# Designing an antibody against a bacterial Ig-like protein

Our target is an Ig-like domain-containing protein from Gammaproteobacteria. The site we are looking at spans loops, strands and a little helix, and offers a tyrosine, several prolines and a set of positively charged side chains.

Here is the target: MNNHATRYGLWVLALSALSQPAQASTWQICRMDVRITEVVKRPYPQLQAQILKITPASATVECPEVGTTLTFTPETTDYQAPLPRRQWPGKGQSVRVDYRYLDGICKGDGNDYACRIKHYPLVDR

And here is our starting antibody Fv: VH: EVKLEESGGGLVQPGGSMKLSCVASGFTLGDYNANWVRQSPEKGLDWVAEIDDDDDDVVTHYAESVKGRFTISRDDSKNSVYLQMNNLRPEDTGIYYCTPLQPGLDYWGQGTLVTVSA VL: DVVMTQTPLSLPVSLGDQASISCRSSQSALDSDGDNYLHWFLQKPGQSPKLLIYKASNRLSGVPERFSGSGSGTDFTLKISRVEAEDLGVYFCSQSHGNSHTFGGGTKLEIK

Computed backbone of the complex, before any changes:
């Protein structure tokens, strides 16, 4: 019985690795070249931009379509904070956004749909 | 480091006036919207007023309970935001916090106590 | 006029328990930009509120991974997978969709 617990411990670690949200724990990254078209004020200051070019980080990453409009709050390159407003790109400027997202399962009390954590760091070209 | 410091609170009689100040250090307050939020045991957290970030057309918003009595303003050269409170009522009693309320930012002051009592 | 309803008002737990707090908004917090403008704060005694989760599910940098937010539209949930002593206090949701901000009434997370 106790020897099975040790062997189950190894299997539990393997099952834990399989049961970790590996499909949800890996950042999906879309490198996007965008042109800023507008600054919107509500609900918070954000940028609107037209997507000019998209390079997925791998063939399985799903990305927005070129030509669509993106609304986002620009973030520091490490995506830890919103970019201060005075550092925002201006209307008409083209910039690179490393759109990154993690998908998970929102199975809390109210929802059974996929939920997504999203970040929009501006990066050097 | 990043700091917001509210001041100007105190005891005031109903019908009185008071002006609160909030000074930011360690960051530029003009990069963000600024808000006053108050807290009391009876009402909990209660948003009061918002002023837009530092750009050409400054816009303000007020909770219905304070509209016409309170005025939010900012002076970005002093890295400060203010709340002028007129015709104060006992229900305006609370701790008043200054904060951007910006998603992704956690900047709050320690608050200043306003007591409206006869 | 947005009304935010939190349940429960008080949530007694033992350390190590999972905790779940509900927030319901009378109007949708989902914006046309695809984000829900619903946020979660923790206030410990004698302190200012601290942001934990913004836009329904985004953890602020430095917030432990045991905190997670979920939901969309009008129904939102904050979960704490394993409650620690430092997690005790009052949790508030807030909605910032539109020209105003509205806070929920709070949920006190306390020891049984």

H: marks the binder's heavy chain and L: its light chain; residues without a prefix belong to the target. Numbering runs sequentially along each chain, not by an antibody scheme. Nothing here is measured: all structures and effects on binding are computed predictions.

At the start, both CDR3 loops and CDR-L1 gather around Tyr44, while acidic binder residues pair with Lys41, Arg42, Arg85, Arg86 and Lys118. Each step builds on the best design so far.

## 1. H:D52E and H:P103F

Versus the starting design, H:D52E with H:P103F is predicted to bind far worse. In CDR-H2, H:Asp52 only grazes Lys41, whereas the longer glutamate forms salt bridges with Lys41 and Arg42. In CDR-H3, phenylalanine keeps the proline's packing against Tyr44, adds a backbone hydrogen bond to it and reaches Thr73.

But the pose shifts. Despite new light-chain contacts, H:Asp31 loses its packing and hydrogen bond with Arg86, and H:Leu101 its backbone hydrogen bond to Tyr44. Local gains may come at the expense of the overall fit. We keep neither substitution.

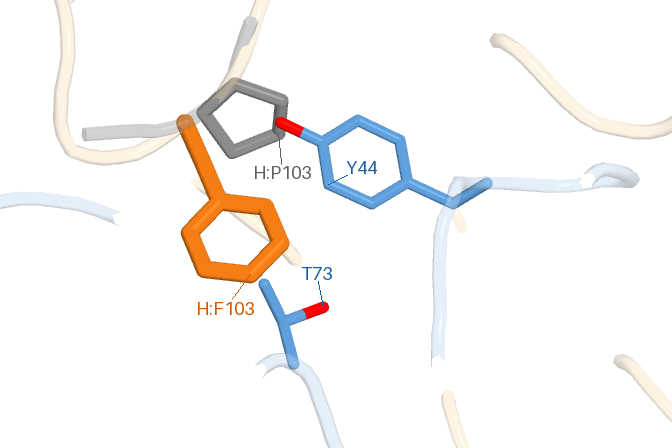
H:P103F beside Tyr44 and Thr73, with the old side chain gray, the new one orange and target residues blue. Here and below, any dashes link polar atoms that lie close in one sampled model; a bond that most other predictions lack is treated as absent in the text.

## 2. H:P103K and L:D31N

With H:P103K and L:D31N, interaction with the target is expected to be strongly disfavoured. Beforehand, H:Pro103 rests against Tyr44, and L:Asp31, in CDR-L1, against Pro43. The variant cannot be placed reliably, so we have no new contacts to read. Perhaps the loop needs proline's rigidity, but we cannot separate the substitutions. The starting design stays.

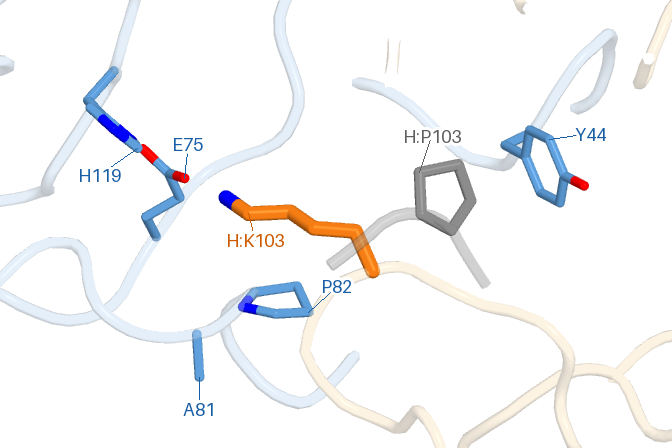
H:P103K laid onto the earlier pose, with Tyr44, Glu75, Ala81, Pro82 and His119.

## 3. L:D31L and L:G98K

Let me flag L:D31L with L:G98K: predicted to be tighter than the best design so far. Leucine lies against Pro43 as the aspartate does, and a nonpolar side chain plausibly suits that ring better. In CDR-L3, lysine retains glycine's backbone hydrogen bond to Arg42 and adds packing there. Hydrogen bonds from L:Ser20 to Asp109 and L:Asn99 to Arg42 disappear. Either substitution could be responsible, and we carry both forward.

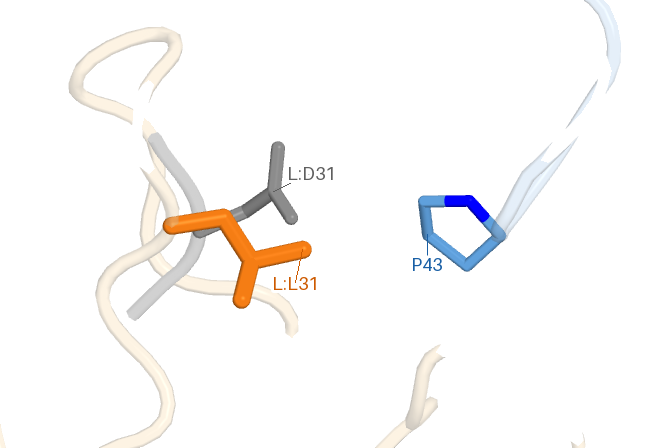
L:D31L next to Pro43.

## 4. H:D52S and H:P103I

H:D52S with H:P103I is worth a look, because it severely impairs modelled binding. In the best design so far, H:Asp52 makes a salt bridge with Arg42, and H:Pro103 still meets Tyr44. No trustworthy pose emerges for the variant. Serine removes the charge and isoleucine frees the backbone from proline's ring; either might be costly. We leave both behind.

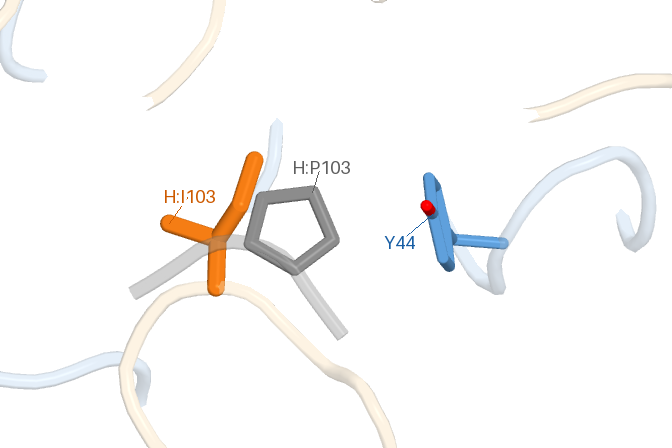
H:P103I laid onto the earlier pose, beside Tyr44.

## 5. H:D31L and L:S61T

Put H:D31L and L:S61T on the binder, and predicted binding is far down against the best design so far. H:Asp31, in CDR-H1, leans on Pro84 and Arg86 and pairs with the arginine's charge. L:Ser61, in CDR-L2, hydrogen-bonds to Gln80. The variant's placement is uncertain. Leucine cannot make that salt bridge, a plausible cause, though threonine's extra methyl group may matter too. Neither is kept.

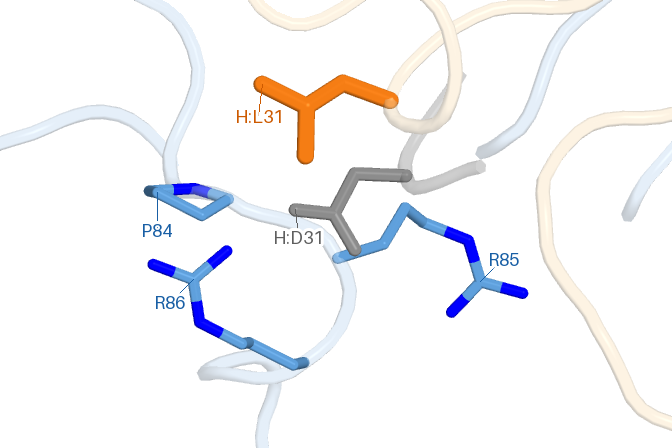
H:D31L with Pro84, Arg85 and Arg86.

## 6. H:Q102L

Compared with the best design so far, H:Q102L is computed to bind about equally well. Glutamine and leucine both sit against Tyr44 from CDR-H3, which suggests the amide is dispensable. Extra packing appears, H:Asn33 on Pro45 and H:Asp53 on Arg85, without a clear benefit. We stay with glutamine.

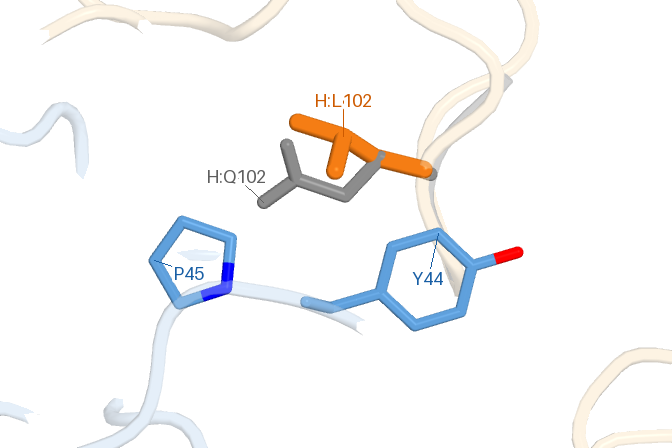
H:Q102L near Tyr44 and Pro45.

## 7. H:N33S

Under H:N33S, the interaction is predicted to be heavily disfavoured. This CDR-H1 asparagine only brushes the stretch from Arg42 to Pro45, and the serine variant has no dependable pose. The contacts don't explain so large an effect; possibly asparagine supports the binder's own loop structure. H:Asn33 remains.

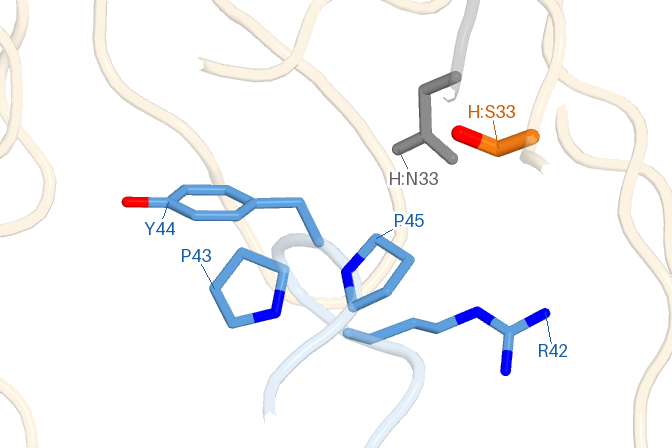
H:N33S alongside Arg42, Pro43, Tyr44 and Pro45.

## 8. L:Y37E

Next I flag L:Y37E: in the prediction, probably indistinguishable from the best design so far. The CDR-L1 tyrosine packs against Pro43 and Tyr44 and hydrogen-bonds to Gln46. Glutamate directs both its packing and its hydrogen bonding to Tyr44. Elsewhere, H:Asn33 engages Lys41 and Pro45, while H:Asp52 loses its salt bridge and L:Leu31 leaves Pro43. Gains and losses may cancel, and we don't adopt it.

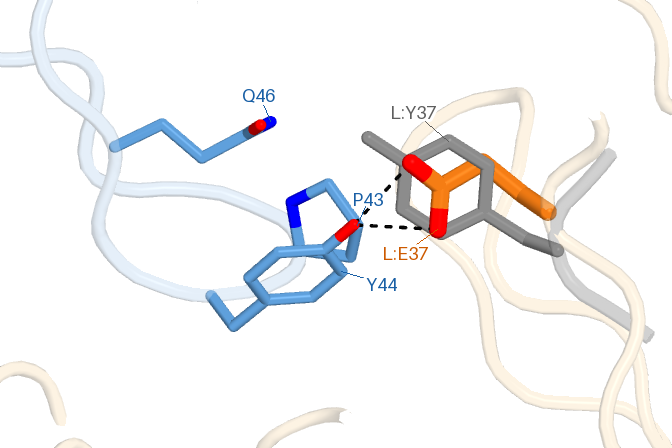
L:Y37E with Pro43, Tyr44 and Gln46.

## 9. L:Y37F

L:Y37F deserves a look, because it hardly moves predicted binding. Phenylalanine preserves the ring's contacts with Pro43 and Tyr44 but has no hydroxyl for Gln46, and L:Lys55 now touches Tyr44. Taken with the glutamate result, this suggests that the bond to Gln46 is expendable. Tyrosine stays.

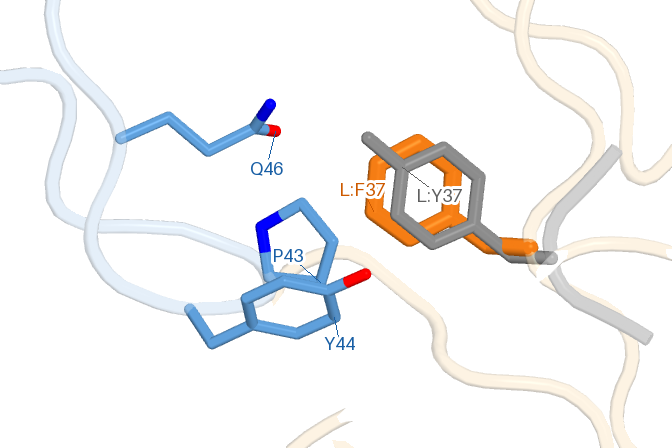
L:Y37F with Pro43, Tyr44 and Gln46.

## 10. L:D35E

Now L:D35E on the binder: computed binding is down relative to the best design so far. Aspartate and glutamate at this CDR-L1 position both form a salt bridge with Lys118, so the contacts offer no explanation. The longer, more flexible side chain may cost more to hold in place. We retain aspartate.

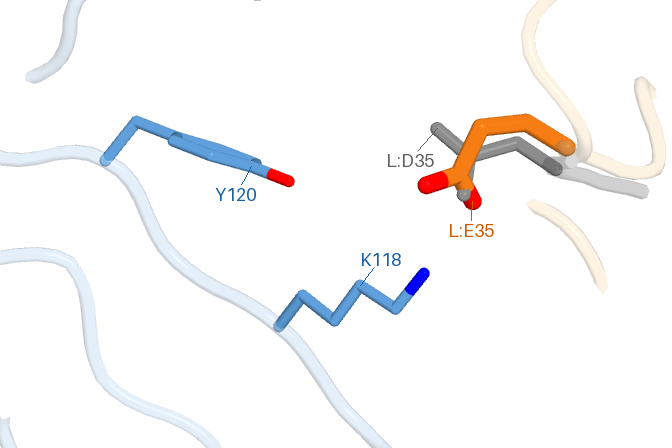
L:D35E near Lys118 and Tyr120.

## 11. L:S96G

Versus the best design so far, L:S96G is predicted to bind better. The CDR-L3 serine touches Tyr44 and hydrogen-bonds to it; glycine makes a hydrogen bond through its backbone. L:Leu31 now reaches Tyr44, H:Gln102 meets Pro82 and H:Asp53 rests on Arg85, although L:Tyr37 loses packing with Pro43 and L:Ser61 with Gln80. My inference is that removing the side chain lets the interface settle around Tyr44. We carry glycine forward.

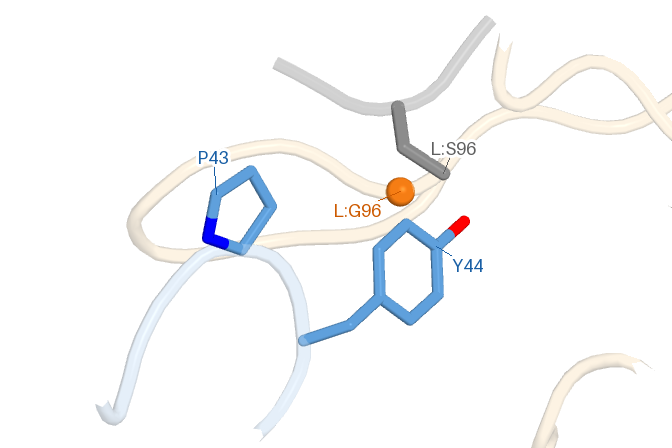
L:S96G beside Pro43 and Tyr44.

## 12. L:S57F

With L:S57F, interaction with the target is expected to be favoured. Serine in CDR-L2 scarcely reaches Ile117, whereas phenylalanine lies against Cys106 and Cys115. The framework residue L:Ser70 also gains packing with Lys107 and a hydrogen bond to its backbone. The large ring probably covers a nonpolar patch that serine leaves open. This substitution joins the design.

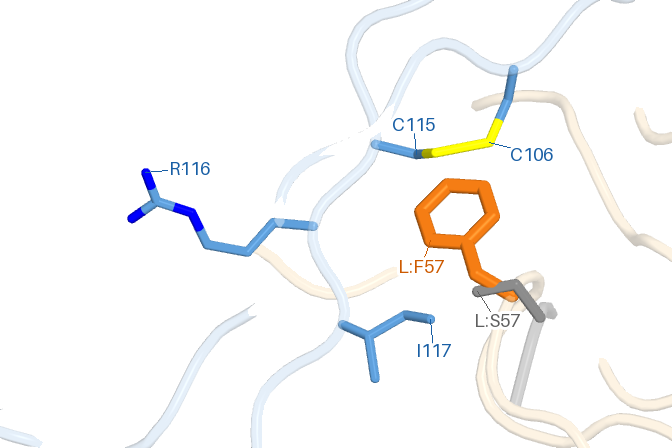
L:S57F with Cys106, Cys115, Arg116 and Ile117.

## 13. H:L105T and L:N99Y

Let me flag H:L105T with L:N99Y: predicted to be far looser than the best design so far. H:Leu105, in CDR-H3, packs against Pro82, which the shorter, more polar threonine hardly reaches. In CDR-L3, asparagine and tyrosine alike only skim Arg42. Further off, H:Tyr32 loses Pro84, H:Glu50 its salt bridge with Arg42, and H:Asp31 its backbone hydrogen bond with Arg85. The heavy chain seems to lose its seating, though either substitution could cause that. We keep neither.

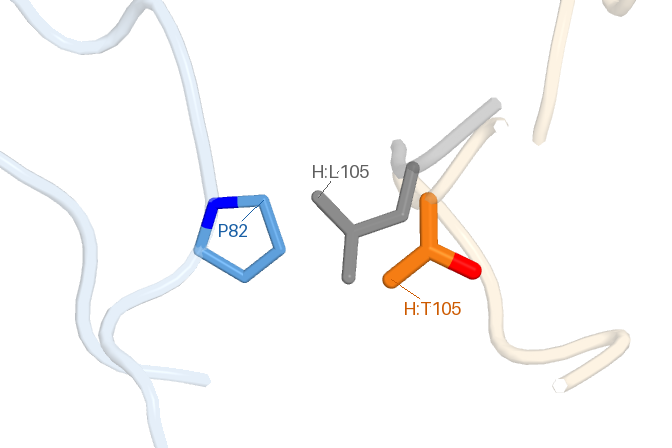
H:L105T next to Pro82.

## 14. H:D57E

H:D57E merits a look, because it leaves modelled binding about where it is. Neither acid at this CDR-H2 position makes a lasting contact with the target, so the extra length presumably has little to act on. Aspartate stays.

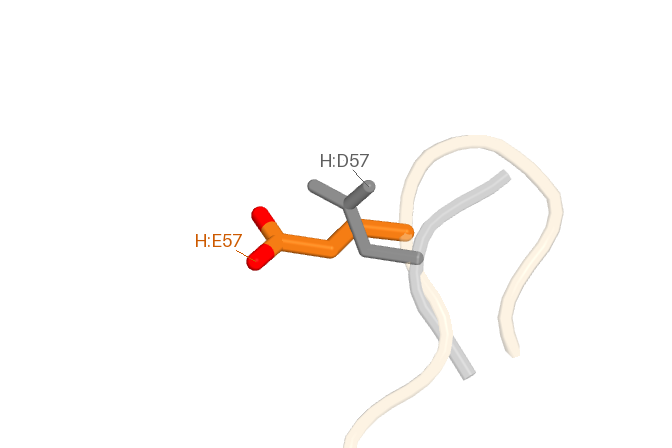
H:D57E, with no target residue close enough to draw.

## The resulting design

The overall best is the design from step 12, carrying L:D31L, L:S57F, L:S96G and L:G98K. It is predicted to bind far better than the start, and its interface is modelled with confidence.

Here is its sequence: VH: EVKLEESGGGLVQPGGSMKLSCVASGFTLGDYNANWVRQSPEKGLDWVAEIDDDDDDVVTHYAESVKGRFTISRDDSKNSVYLQMNNLRPEDTGIYYCTPLQPGLDYWGQGTLVTVSA VL: DVVMTQTPLSLPVSLGDQASISCRSSQSALLSDGDNYLHWFLQKPGQSPKLLIYKAFNRLSGVPERFSGSGSGTDFTLKISRVEAEDLGVYFCSQGHKNSHTFGGGTKLEIK

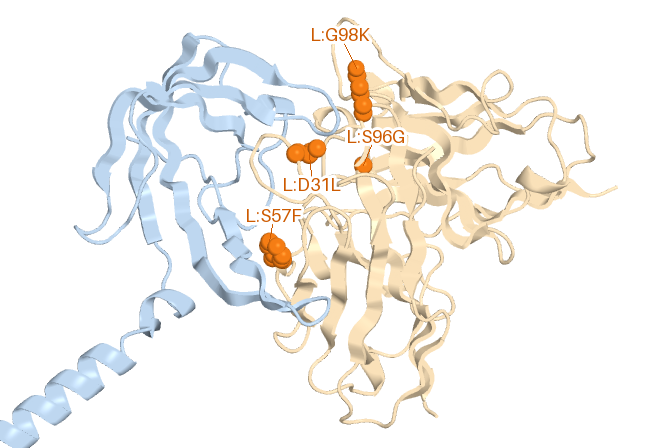
The final complex, with the target pale blue, the binder pale orange and side chains that differ from the start as orange spheres.

## What this target wants

So what do the predictions favour? First, a close fit around Pro43 and Tyr44, with H:Pro103, nonpolar L:Leu31 and tiny L:Gly96. The leucine's benefit is seen only together with L:Lys98, whose backbone bonds to Arg42. They also favour hydrophobic cover further out: aromatic L:Phe57 on Cys106 and Cys115, and probably H:Leu105 on Pro82.

Then, acids facing the positive charges: H:Asp31 for Arg86, H:Glu50 and H:Asp52 for Arg42, H:Asp53 for Arg85, H:Asp55 for Lys41, and L:Asp35 for Lys118.

H:Asp57, H:Gln102 and L:Tyr37 tolerate the substitutions tried. The predictions argue against lengthening L:Asp35 or trimming H:Asn33 to serine. They also suggest caution in replacing H:Pro103, H:Asp31, H:Asp52 or H:Leu105, although that evidence comes entirely from paired substitutions.